# One Tyrosine in an Acidic Neighbourhood

A lone tyrosine stands out on this patch of the target, the only aromatic side chain in a stretch of helix crowded with aspartates and glutamates. The target is a nucleotidyltransferase domain-containing protein from Bradyrhizobium, and the binder is a 68-residue minibinder. All structures and rankings here were computed, and none was measured in a laboratory.

Target sequence: MSVMADSMHHSVDQTEALTPVAQRALDLFGHAARAAYGDGLVQLVLFGSRSRGEARSDSDIDVAVVLRNLPDRRADRDRLADLAYDAIVETSLDIQTVPVSLDEWEHPEHHTNPALIRAIKRDGVVVEADHDPRPAEQSIPFS

Starting binder sequence: QLFRFVAAEDAFPLLAYLVRLNRNDPEAMAEIIRFFSELVERYPGNREYGRLARLLEAVARRHRREQA

In silico complex, binder last:
């Protein structure tokens, strides 16, 4: 865990976007995804309410999974859900995965929902297995 | 039944918890799966049970594989 946030006047130093239990869930999922995909996994991007600082402690974890190749979207969606199982059971937090090819990530107009990809790129936070999350655009989470 | 009084938002973490406690006990897992299947079927199409139904399907699938 290790998202550092600047202190506020009331001494709240960190966003509530990634609680320890949510970070544990992301670590478990990321490790499983890296083991399964190896170099085919380009990056993991947290999006949705947690990336915007709007999450409650029990909010779902929404993760875009950027894969170098995505030849069968249904198969990879099912594989990712299966890879998320242990993390879900261990933490009681749901993980919803969205597989995205590297081509679609670089060219959102190639995806059937370009607005979704653009929103993830704008608001998402890059995470990887066994490491701290970082903003996808290197923006500061709050002022 | 006791679970008739469990709110939908509490059912998801309850299922996850019961799996953690019982995953090495096939008979207990069968009972858990049966109970939550009845709960989900009582309210088909209820979006509050959407994530519960998905977890339950994954739990049941793994249980079937472990019995093979």
């Amino acid at each position: 865990m290790s998202v550092m946030a600047d202190s506020m006047h009331h001494s709240v130093d960190q966003t509530e976007a990634l609680t320890p239990v949510a970070q544990r869930a992301l670590d478990l999922f990321g490790h499983a995804a890296r083991a399964a995909y190896g170099d085919g996994l380009v990056q993991l991007v947290l999006f949705g309410s947690r990336s915007r600082g709007e999450a409650r402690s029990d909010s779902d974890i929404d993760v875009a999974v950027v894969l170098r190749n995505l030849p069968d979207r249904r198969a990879d969606r099912d594989r990712l859900a299966d890879l998320a199982y242990d993390a879900i059971v261990e933490t009681s937090l749901d993980i919803q995965t969205v597989p995205v090819s590297l081509d679609e990530w670089e060219h959102p107009e190639h995806h059937t929902n370009p607005a979704l990809i653009r929103a993830i790129k704008r608001d998402g936070v890059v995470v990887e297995a066994d490491h701290d999350p970082r903003p996808a655009e290197q923006s500061i989470p709050f002022s | 039944q006791l679970f008739r009084f469990v709110a939908a938002e509490d059912a998801f973490p309850l299922l996850a918890y019961l799996v953690r406690l019982n995953r090495n006990d096939p008979e207990a897992m069968a009972e858990i799966i049966r109970f939550f299947s009845e709960l989900v079927e009582r309210y088909p199409g209820n979006r509050e049970y959407g994530r519960l139904a998905r977890l339950l399907e994954a739990v049941a699938r793994r249980h079937r594989r472990e019995q093979a």

The tyrosine is target Tyr85. Around it on the same helix lie Asp78, Ala81, Asp82, Asp86, Ile88, Val89 and Glu90, followed by a loop with Ser92, Leu93 and Asp94. The starting binder was modelled meeting this surface with two helices. From helix 1, Phe12 reached Ile88 and the loop, Ala16 sat against Ser92, and Arg20 hydrogen-bonded to Ser92 and the backbone of Val89. From helix 3, Leu55, Ala58, Val59 and Arg62 surrounded Tyr85. Three more binder arginines paired with acids: Arg23 with Glu90, Arg51 with Asp60, and Arg54 with Asp94.

Each candidate below altered the best design so far, called the parent.

## Phenylalanine 12 to leucine, arginine 54 to glutamine, arginine 61 to valine, arginine 62 to asparagine

This candidate ranked far worse, so the starting design remained the parent. In the parent, the binder's Phe12 lay against target Ile88, Ser92, Leu93 and Asp94, Arg54 formed a salt bridge with Asp94, Arg62 covered Tyr85, and Arg61 only grazed Asp82. The candidate's own placement was too uncertain to read new contacts from. One likely factor is charge, since three arginines gave way to neutral residues beside an acidic surface.

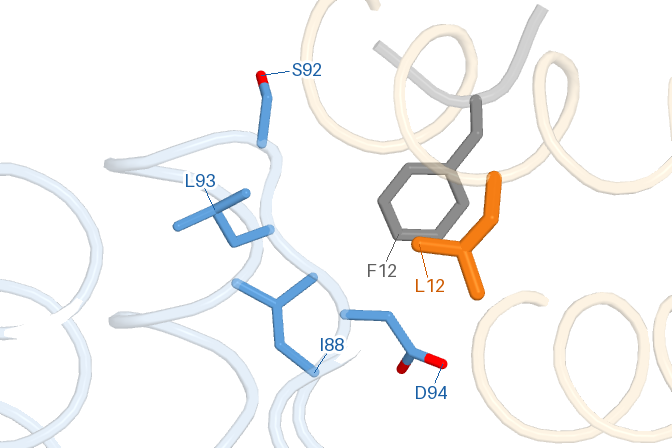
Phenylalanine 12 to leucine, with the old side chain in gray, the new one in orange and target Ile88, Ser92, Leu93 and Asp94 in blue. In every panel, a dashed line is a polar contact in that particular model; the text goes by what most predictions agree on, which may be fewer bonds.

## Phenylalanine 12 to tyrosine, tyrosine 17 to alanine, arginine 20 to phenylalanine, arginine 23 to isoleucine

Again the candidate ranked far worse, and the parent stood. Binder Arg20 had held Ser92 and the backbone of Val89 while lying along Glu90, the acid that Arg23 paired with. Tyr17 had made only slight contact with Ser92. No reliable complex was predicted for the new version. Phenylalanine and isoleucine cannot pair with Glu90, which may explain part of the drop.

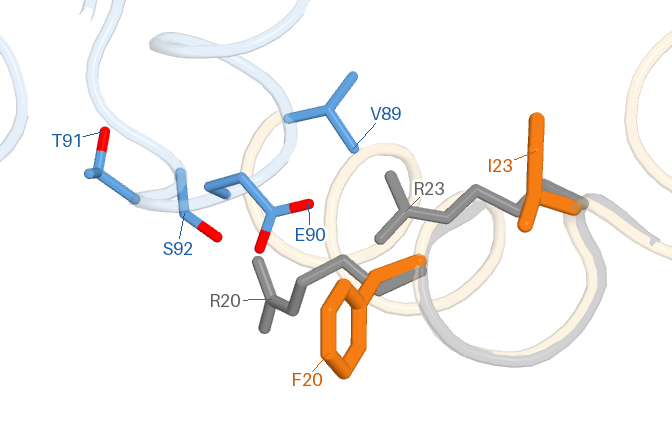
Arginine 20 to phenylalanine and arginine 23 to isoleucine, laid onto the earlier design's pose, near target Val89, Glu90, Thr91 and Ser92.

## Phenylalanine 12 to tyrosine, arginine 23 to phenylalanine, arginine 61 to asparagine, arginine 65 to phenylalanine

Ranked far worse than the parent, this candidate was not carried forward. It removed the binder's Arg23, partner of target Glu90, together with Arg61 and Arg65, which had both sat at the edge of Asp82. The model could not settle on a binding position, so the fate of Tyr12 is unknown. The loss of three positive charges near acids is a plausible contributor.

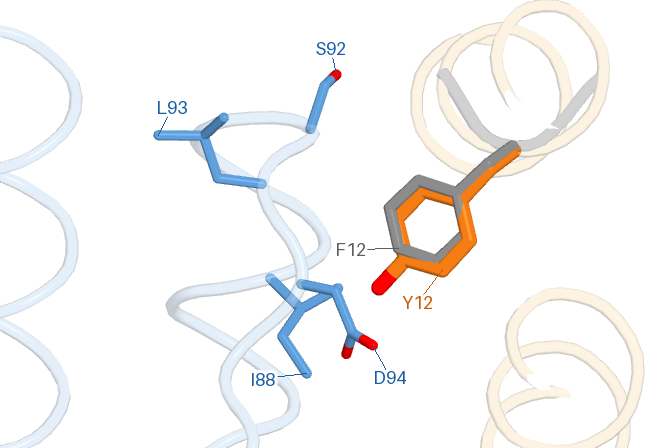
Phenylalanine 12 to tyrosine, laid onto the earlier design's pose, near target Ile88, Ser92, Leu93 and Asp94.

## Alanine 16 to leucine, arginine 54 to histidine

The parent survived here too, as the candidate ranked far worse. Binder Ala16 was a small residue resting on target Ser92, and Arg54 bridged to Asp94. With leucine and histidine in their places, the predicted complex lost its definition. Leucine may have been too large for the space alanine occupied, though the histidine, usually uncharged at neutral pH, could equally be to blame.

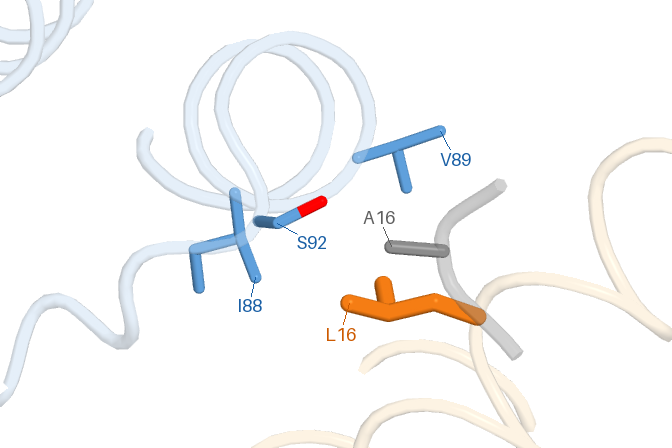
Alanine 16 to leucine, near target Ile88, Val89 and Ser92.

## Alanine 16 to isoleucine, valine 59 to phenylalanine, arginine 62 to asparagine, arginine 65 to leucine

This one ranked worse, and the parent was kept, but its pose could be read. Ile16 touched target Val89 as well as Ser92, while Phe59 and Asn62 both stayed on Tyr85. Leu65 found no lasting partner. Elsewhere, binder Arg23 swapped Glu90 for Asp86, Arg20 left Glu90, Arg51 left Asp94, and Ala58 settled on Ala81. Binder Glu57 also came close to Asp78, a pairing of like charges. Having two fewer arginines beside the acids probably outweighed the extra greasy contact.

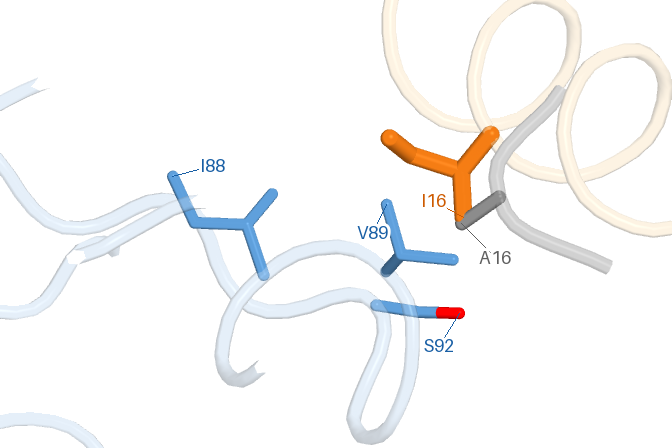
Alanine 16 to isoleucine, near target Ile88, Val89 and Ser92.

## Alanine 16 to serine, arginine 20 to lysine

The candidate ranked worse, leaving the parent in place. Ser16 looked well placed, touching target Val89 and Ser92 and hydrogen-bonding to the latter. Lys20 formed a salt bridge with Glu90 but gave up Arg20's hydrogen bonds to Ser92 and the Val89 backbone. Binder Arg23 lost its own bridge to Glu90, and Leu55 came away from Tyr85. Lysine keeps the charge but offers fewer hydrogen bonds than arginine, which may be why the swap did not pay.

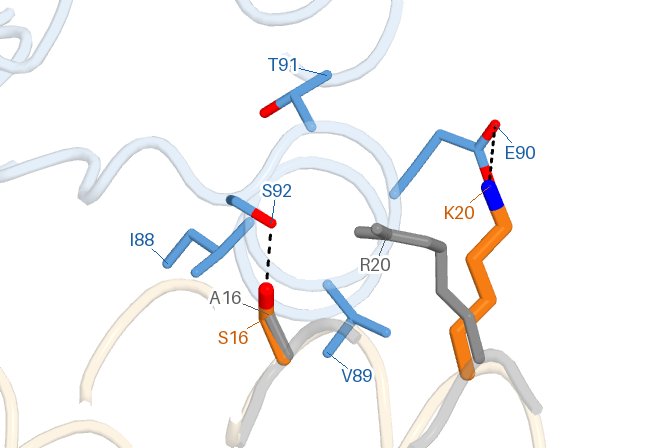
Arginine 20 to lysine and alanine 16 to serine, near target Ile88, Val89, Glu90, Thr91 and Ser92.

## Alanine 16 to leucine, arginine 62 to lysine

With a far worse ranking, this candidate also left the parent unchanged. Binder Ala16 had rested on target Ser92 and Arg62 on Tyr85, and neither replacement could be placed with confidence. Because lysine preserves the positive charge at 62, the added bulk at 16 is the likelier problem, but the two changes were never separated.

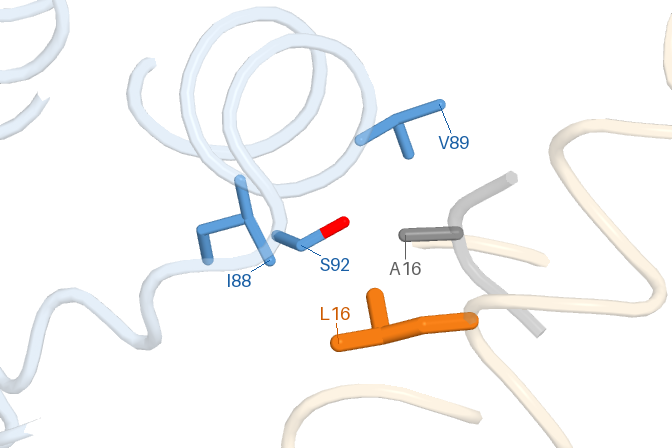
Alanine 16 to leucine, near target Ile88, Val89 and Ser92.

## Arginine 23 to glutamate, alanine 58 to tyrosine, arginine 62 to tyrosine, arginine 65 to tyrosine

This candidate ranked far worse, and the parent held. Its three new tyrosines fell on helix 3, where binder Ala58 and Arg62 had both touched target Tyr85 and Arg65 had skirted Asp82. At position 23, a partner for Glu90 became another glutamate. The prediction gave no dependable arrangement. Repulsion between the two glutamates is one reasonable suspect among several.

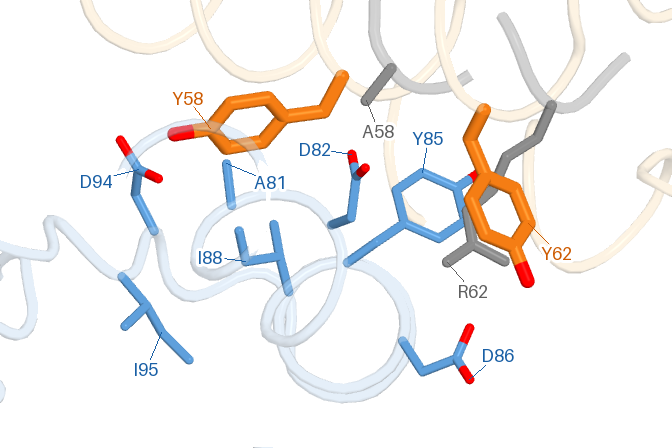
Alanine 58 to tyrosine and arginine 62 to tyrosine, near target Ala81, Asp82, Tyr85, Asp86, Ile88, Asp94 and Ile95.

## Tyrosine 17 to leucine, valine 19 to threonine, arginine 20 to aspartate, arginine 23 to methionine

Here the candidate ranked worse, so the parent stayed. Thr19 and Asp20 both lay on target Val89, but Asp20 had none of Arg20's hydrogen bonds. Met23 merely brushed Val89 where Arg23 had bridged to Glu90, and Leu17 made only light contact with Val89 and Ser92. One gain was a hydrogen bond from the backbone of binder Pro13 to Ser92. Placing an aspartate near Glu90 while removing two arginines probably weakened the predicted attraction.

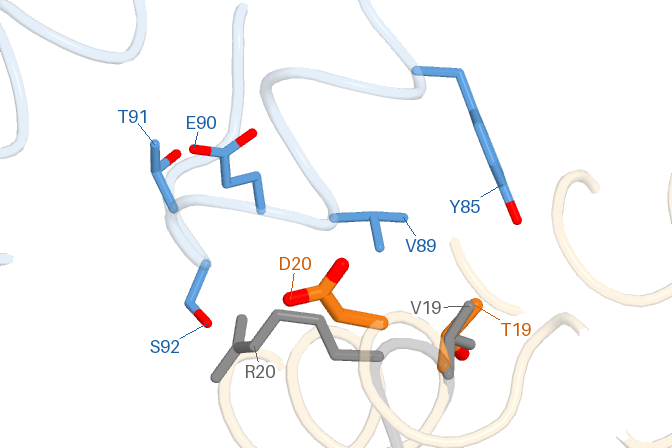
Arginine 20 to aspartate and valine 19 to threonine, near target Tyr85, Val89, Glu90, Thr91 and Ser92.

## Alanine 7 to aspartate, alanine 16 to valine

The result ranked worse than the parent, which was retained. Position 7 touched nothing on the target before or after. Val16 reached target Val89 as well as Ser92, and there were gains on helix 3: Arg54 hydrogen-bonded to Gln96, and Arg61 lay against Asp78 and Asp82. Against that, binder Phe12 lost Leu93, Arg20 came off Glu90, and Arg23 lost its salt bridge there. The larger side chain at 16 may have disturbed its neighbours on helix 1.

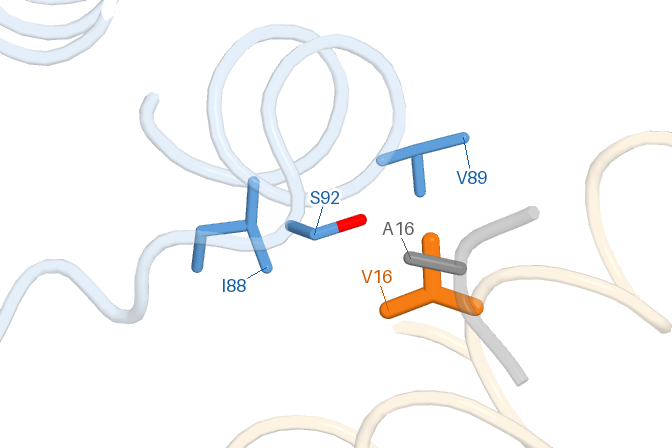
Alanine 16 to valine, near target Ile88, Val89 and Ser92.

## Proline 13 to valine, alanine 16 to leucine, leucine 55 to threonine, arginine 62 to tyrosine

Far worse was the ranking, and the parent carried on. Binder Leu55 had packed against target Tyr85 and Ile88, Arg62 against Tyr85, and Ala16 against Ser92, with Pro13 just touching Ser92. None of the replacements could be located reliably. Threonine is smaller and more polar than leucine, so it probably suited the greasy surface of Ile88 less well.

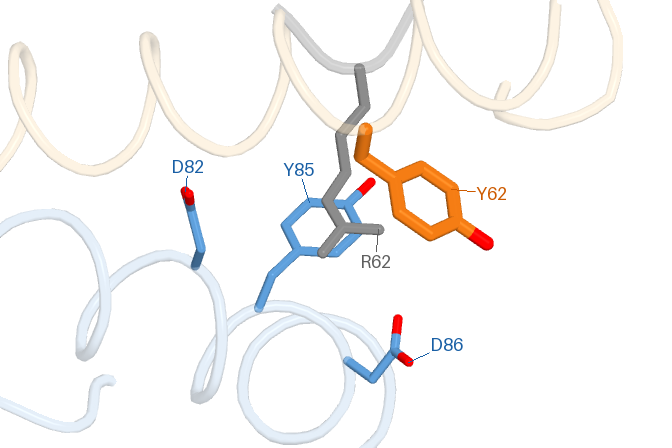
Arginine 62 to tyrosine, near target Asp82, Tyr85 and Asp86.

## Alanine 30 to arginine, alanine 58 to leucine

This candidate ranked better and became the new parent. Leu58 covered both target Ala81 and Tyr85, where Ala58 had reached only Tyr85. Binder Leu55 gave up Tyr85 but kept Ile88. Arg30, like the alanine before it, touched nothing on the target. The larger hydrophobic surface of leucine is the natural explanation, although the change at 30 was not tested apart.

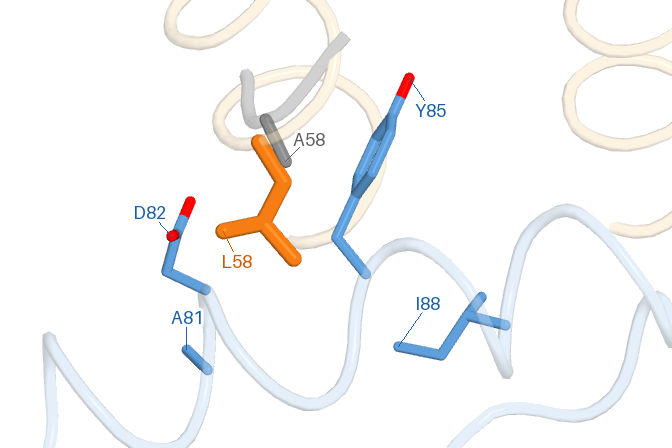
Alanine 58 to leucine, near target Ala81, Asp82, Tyr85 and Ile88.

## Arginine 51 to lysine, leucine 55 to valine, leucine 58 to histidine, arginine 62 to valine

Measured against the new parent, this candidate ranked far worse and was dropped. In that parent, binder Leu58 lay on target Ala81 and Tyr85, Leu55 on Ile88, and Arg62 bridged Asp82 and Asp86 while covering Tyr85. Arg51 paired with Asp60. No trustworthy pose emerged for the candidate. Valine at 62 cannot answer two aspartates, which probably counted against it.

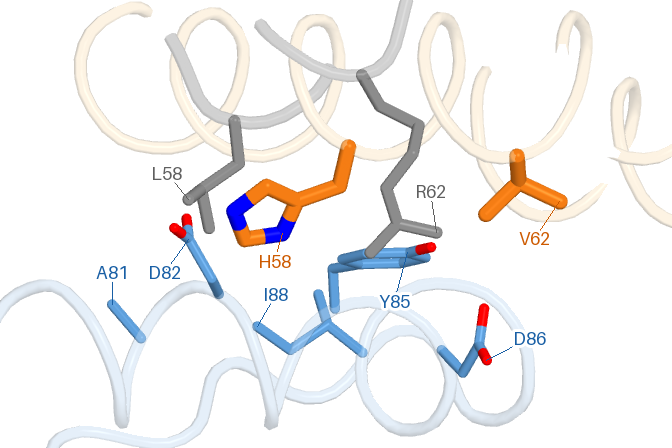
Leucine 58 to histidine and arginine 62 to valine, near target Ala81, Asp82, Tyr85, Asp86 and Ile88.

## Arginine 51 to threonine, leucine 55 to valine, leucine 58 to methionine, arginine 65 to lysine

The candidate ranked worse, and the parent was unchanged. Met58 touched target Ile88 in addition to Ala81 and Tyr85, and Val55 stayed on Ile88. Thr51 remained against Asp94 but lost the salt bridge to Asp60, and Lys65 had only marginal contact with Asp82, which Arg65 had bridged. Binder Arg61 took up a bridge to Asp82, while Arg62 exchanged its own for a hydrogen bond to that residue's backbone. The uncharged threonine facing Asp60 may account for some of the loss.

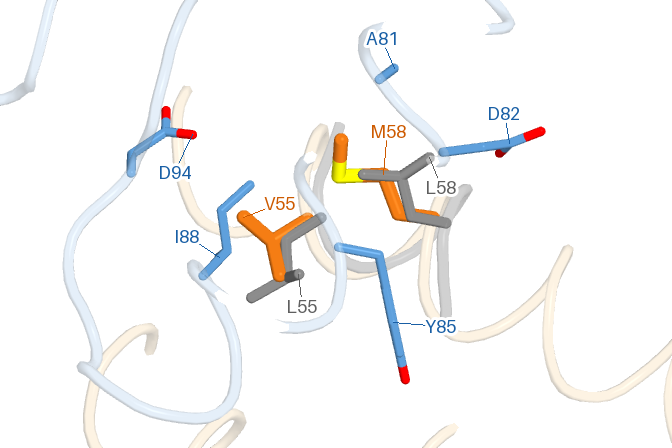
Leucine 58 to methionine and leucine 55 to valine, near target Ala81, Asp82, Tyr85, Ile88 and Asp94.

## Phenylalanine 12 to methionine, alanine 16 to methionine, arginine 54 to glutamate, arginine 62 to tyrosine

A far worse ranking ruled this candidate out, and the parent remained. Binder Arg54 had bridged to target Asp94, and Arg62 to Asp82 and Asp86. Phe12 and Ala16 had packed along Ile88, Val89 and the loop. The new side chains had no clear modelled position. Glutamate facing Asp94 would be expected to repel it, though three other changes came along.

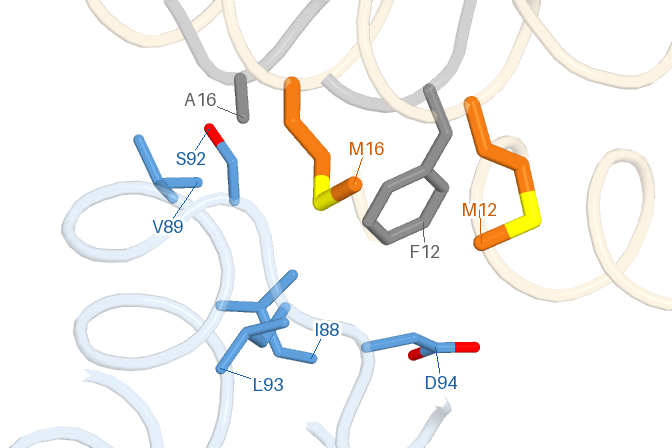
Alanine 16 to methionine and phenylalanine 12 to methionine, near target Ile88, Val89, Ser92, Leu93 and Asp94.

## Phenylalanine 12 to histidine, leucine 58 to tryptophan

This candidate ranked far worse, and the parent was kept, even though the complex was clearly modelled. Trp58 spread over target Asp78, Ala81, Asp82 and Tyr85, binder Leu55 regained Tyr85, and Arg62 hydrogen-bonded to the backbone of Asp82. His12, however, kept only Asp94 of Phe12's four partners, and Arg51 moved off Asp94. Histidine is smaller and more polar than phenylalanine, which may explain the lost greasy contact.

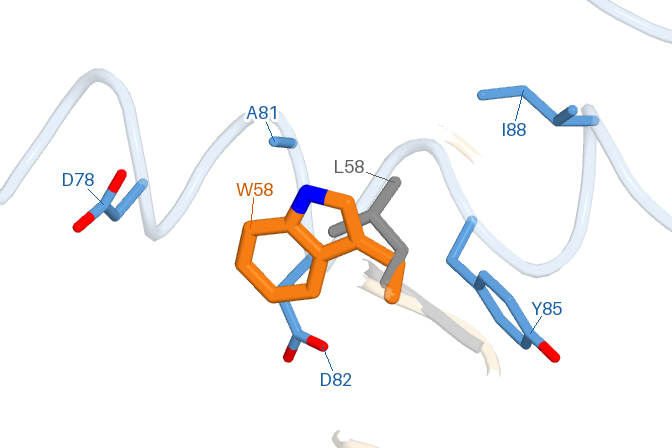
Leucine 58 to tryptophan, near target Asp78, Ala81, Asp82, Tyr85 and Ile88.

## Proline 13 to alanine, aspartate 25 to serine, arginine 51 to lysine, leucine 55 to phenylalanine

The candidate ranked better and replaced the parent. Phe55 lay on target Tyr85, Ile88 and Val89, where Leu55 had touched only Ile88. Lys51 kept both the salt bridge to Asp60 and the contact with Asp94. Ala13 still just touched Ser92, position 25 stayed clear of the target, and binder Phe12 lost Leu93. The broad aromatic ring at 55 probably helped, but no candidate tested it alone.

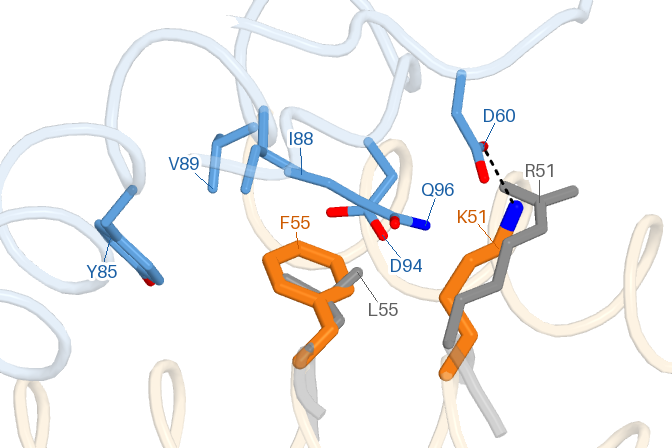
Arginine 51 to lysine and leucine 55 to phenylalanine, near target Asp60, Tyr85, Ile88, Val89, Asp94 and Gln96.

## The best design

That last candidate was the best overall, and it also ranked better than the starting design.

Final binder sequence: QLFRFVAAEDAFALLAYLVRLNRNSPEAMREIIRFFSELVERYPGNREYGKLARFLELVARRHRREQA

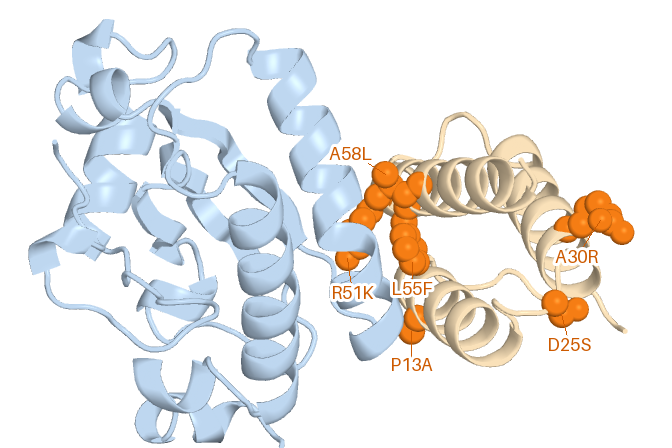
The whole final complex, with the target in pale blue, the binder in pale orange and the side chains that differ from the start as orange spheres.

## What this target wants from a binder

The predictions favor a greasy centre ringed by positive charge. Around target Tyr85, Ala81 and Ile88, they favor leucine at binder position 58 and phenylalanine at 55, with valine kept at 59. Methionine, histidine and tryptophan at 58, and valine or threonine at 55, appeared only in candidates that ranked below their parents.

On helix 1, phenylalanine at 12 and alanine at 16 are favored. Every replacement at either position came in a candidate that lost ground, and at 16 this held for serine as well as for larger residues, so size cannot be the whole story.

Facing the acids, arginine is favored at 20, 23, 54, 62 and 65, while 51 appears to accept lysine. Neutral or acidic residues at these positions are best avoided, and lysine did not rescue 20, 62 or 65. Most of these changes were made in groups, so each preference is a computed tendency, not a proven rule for its position.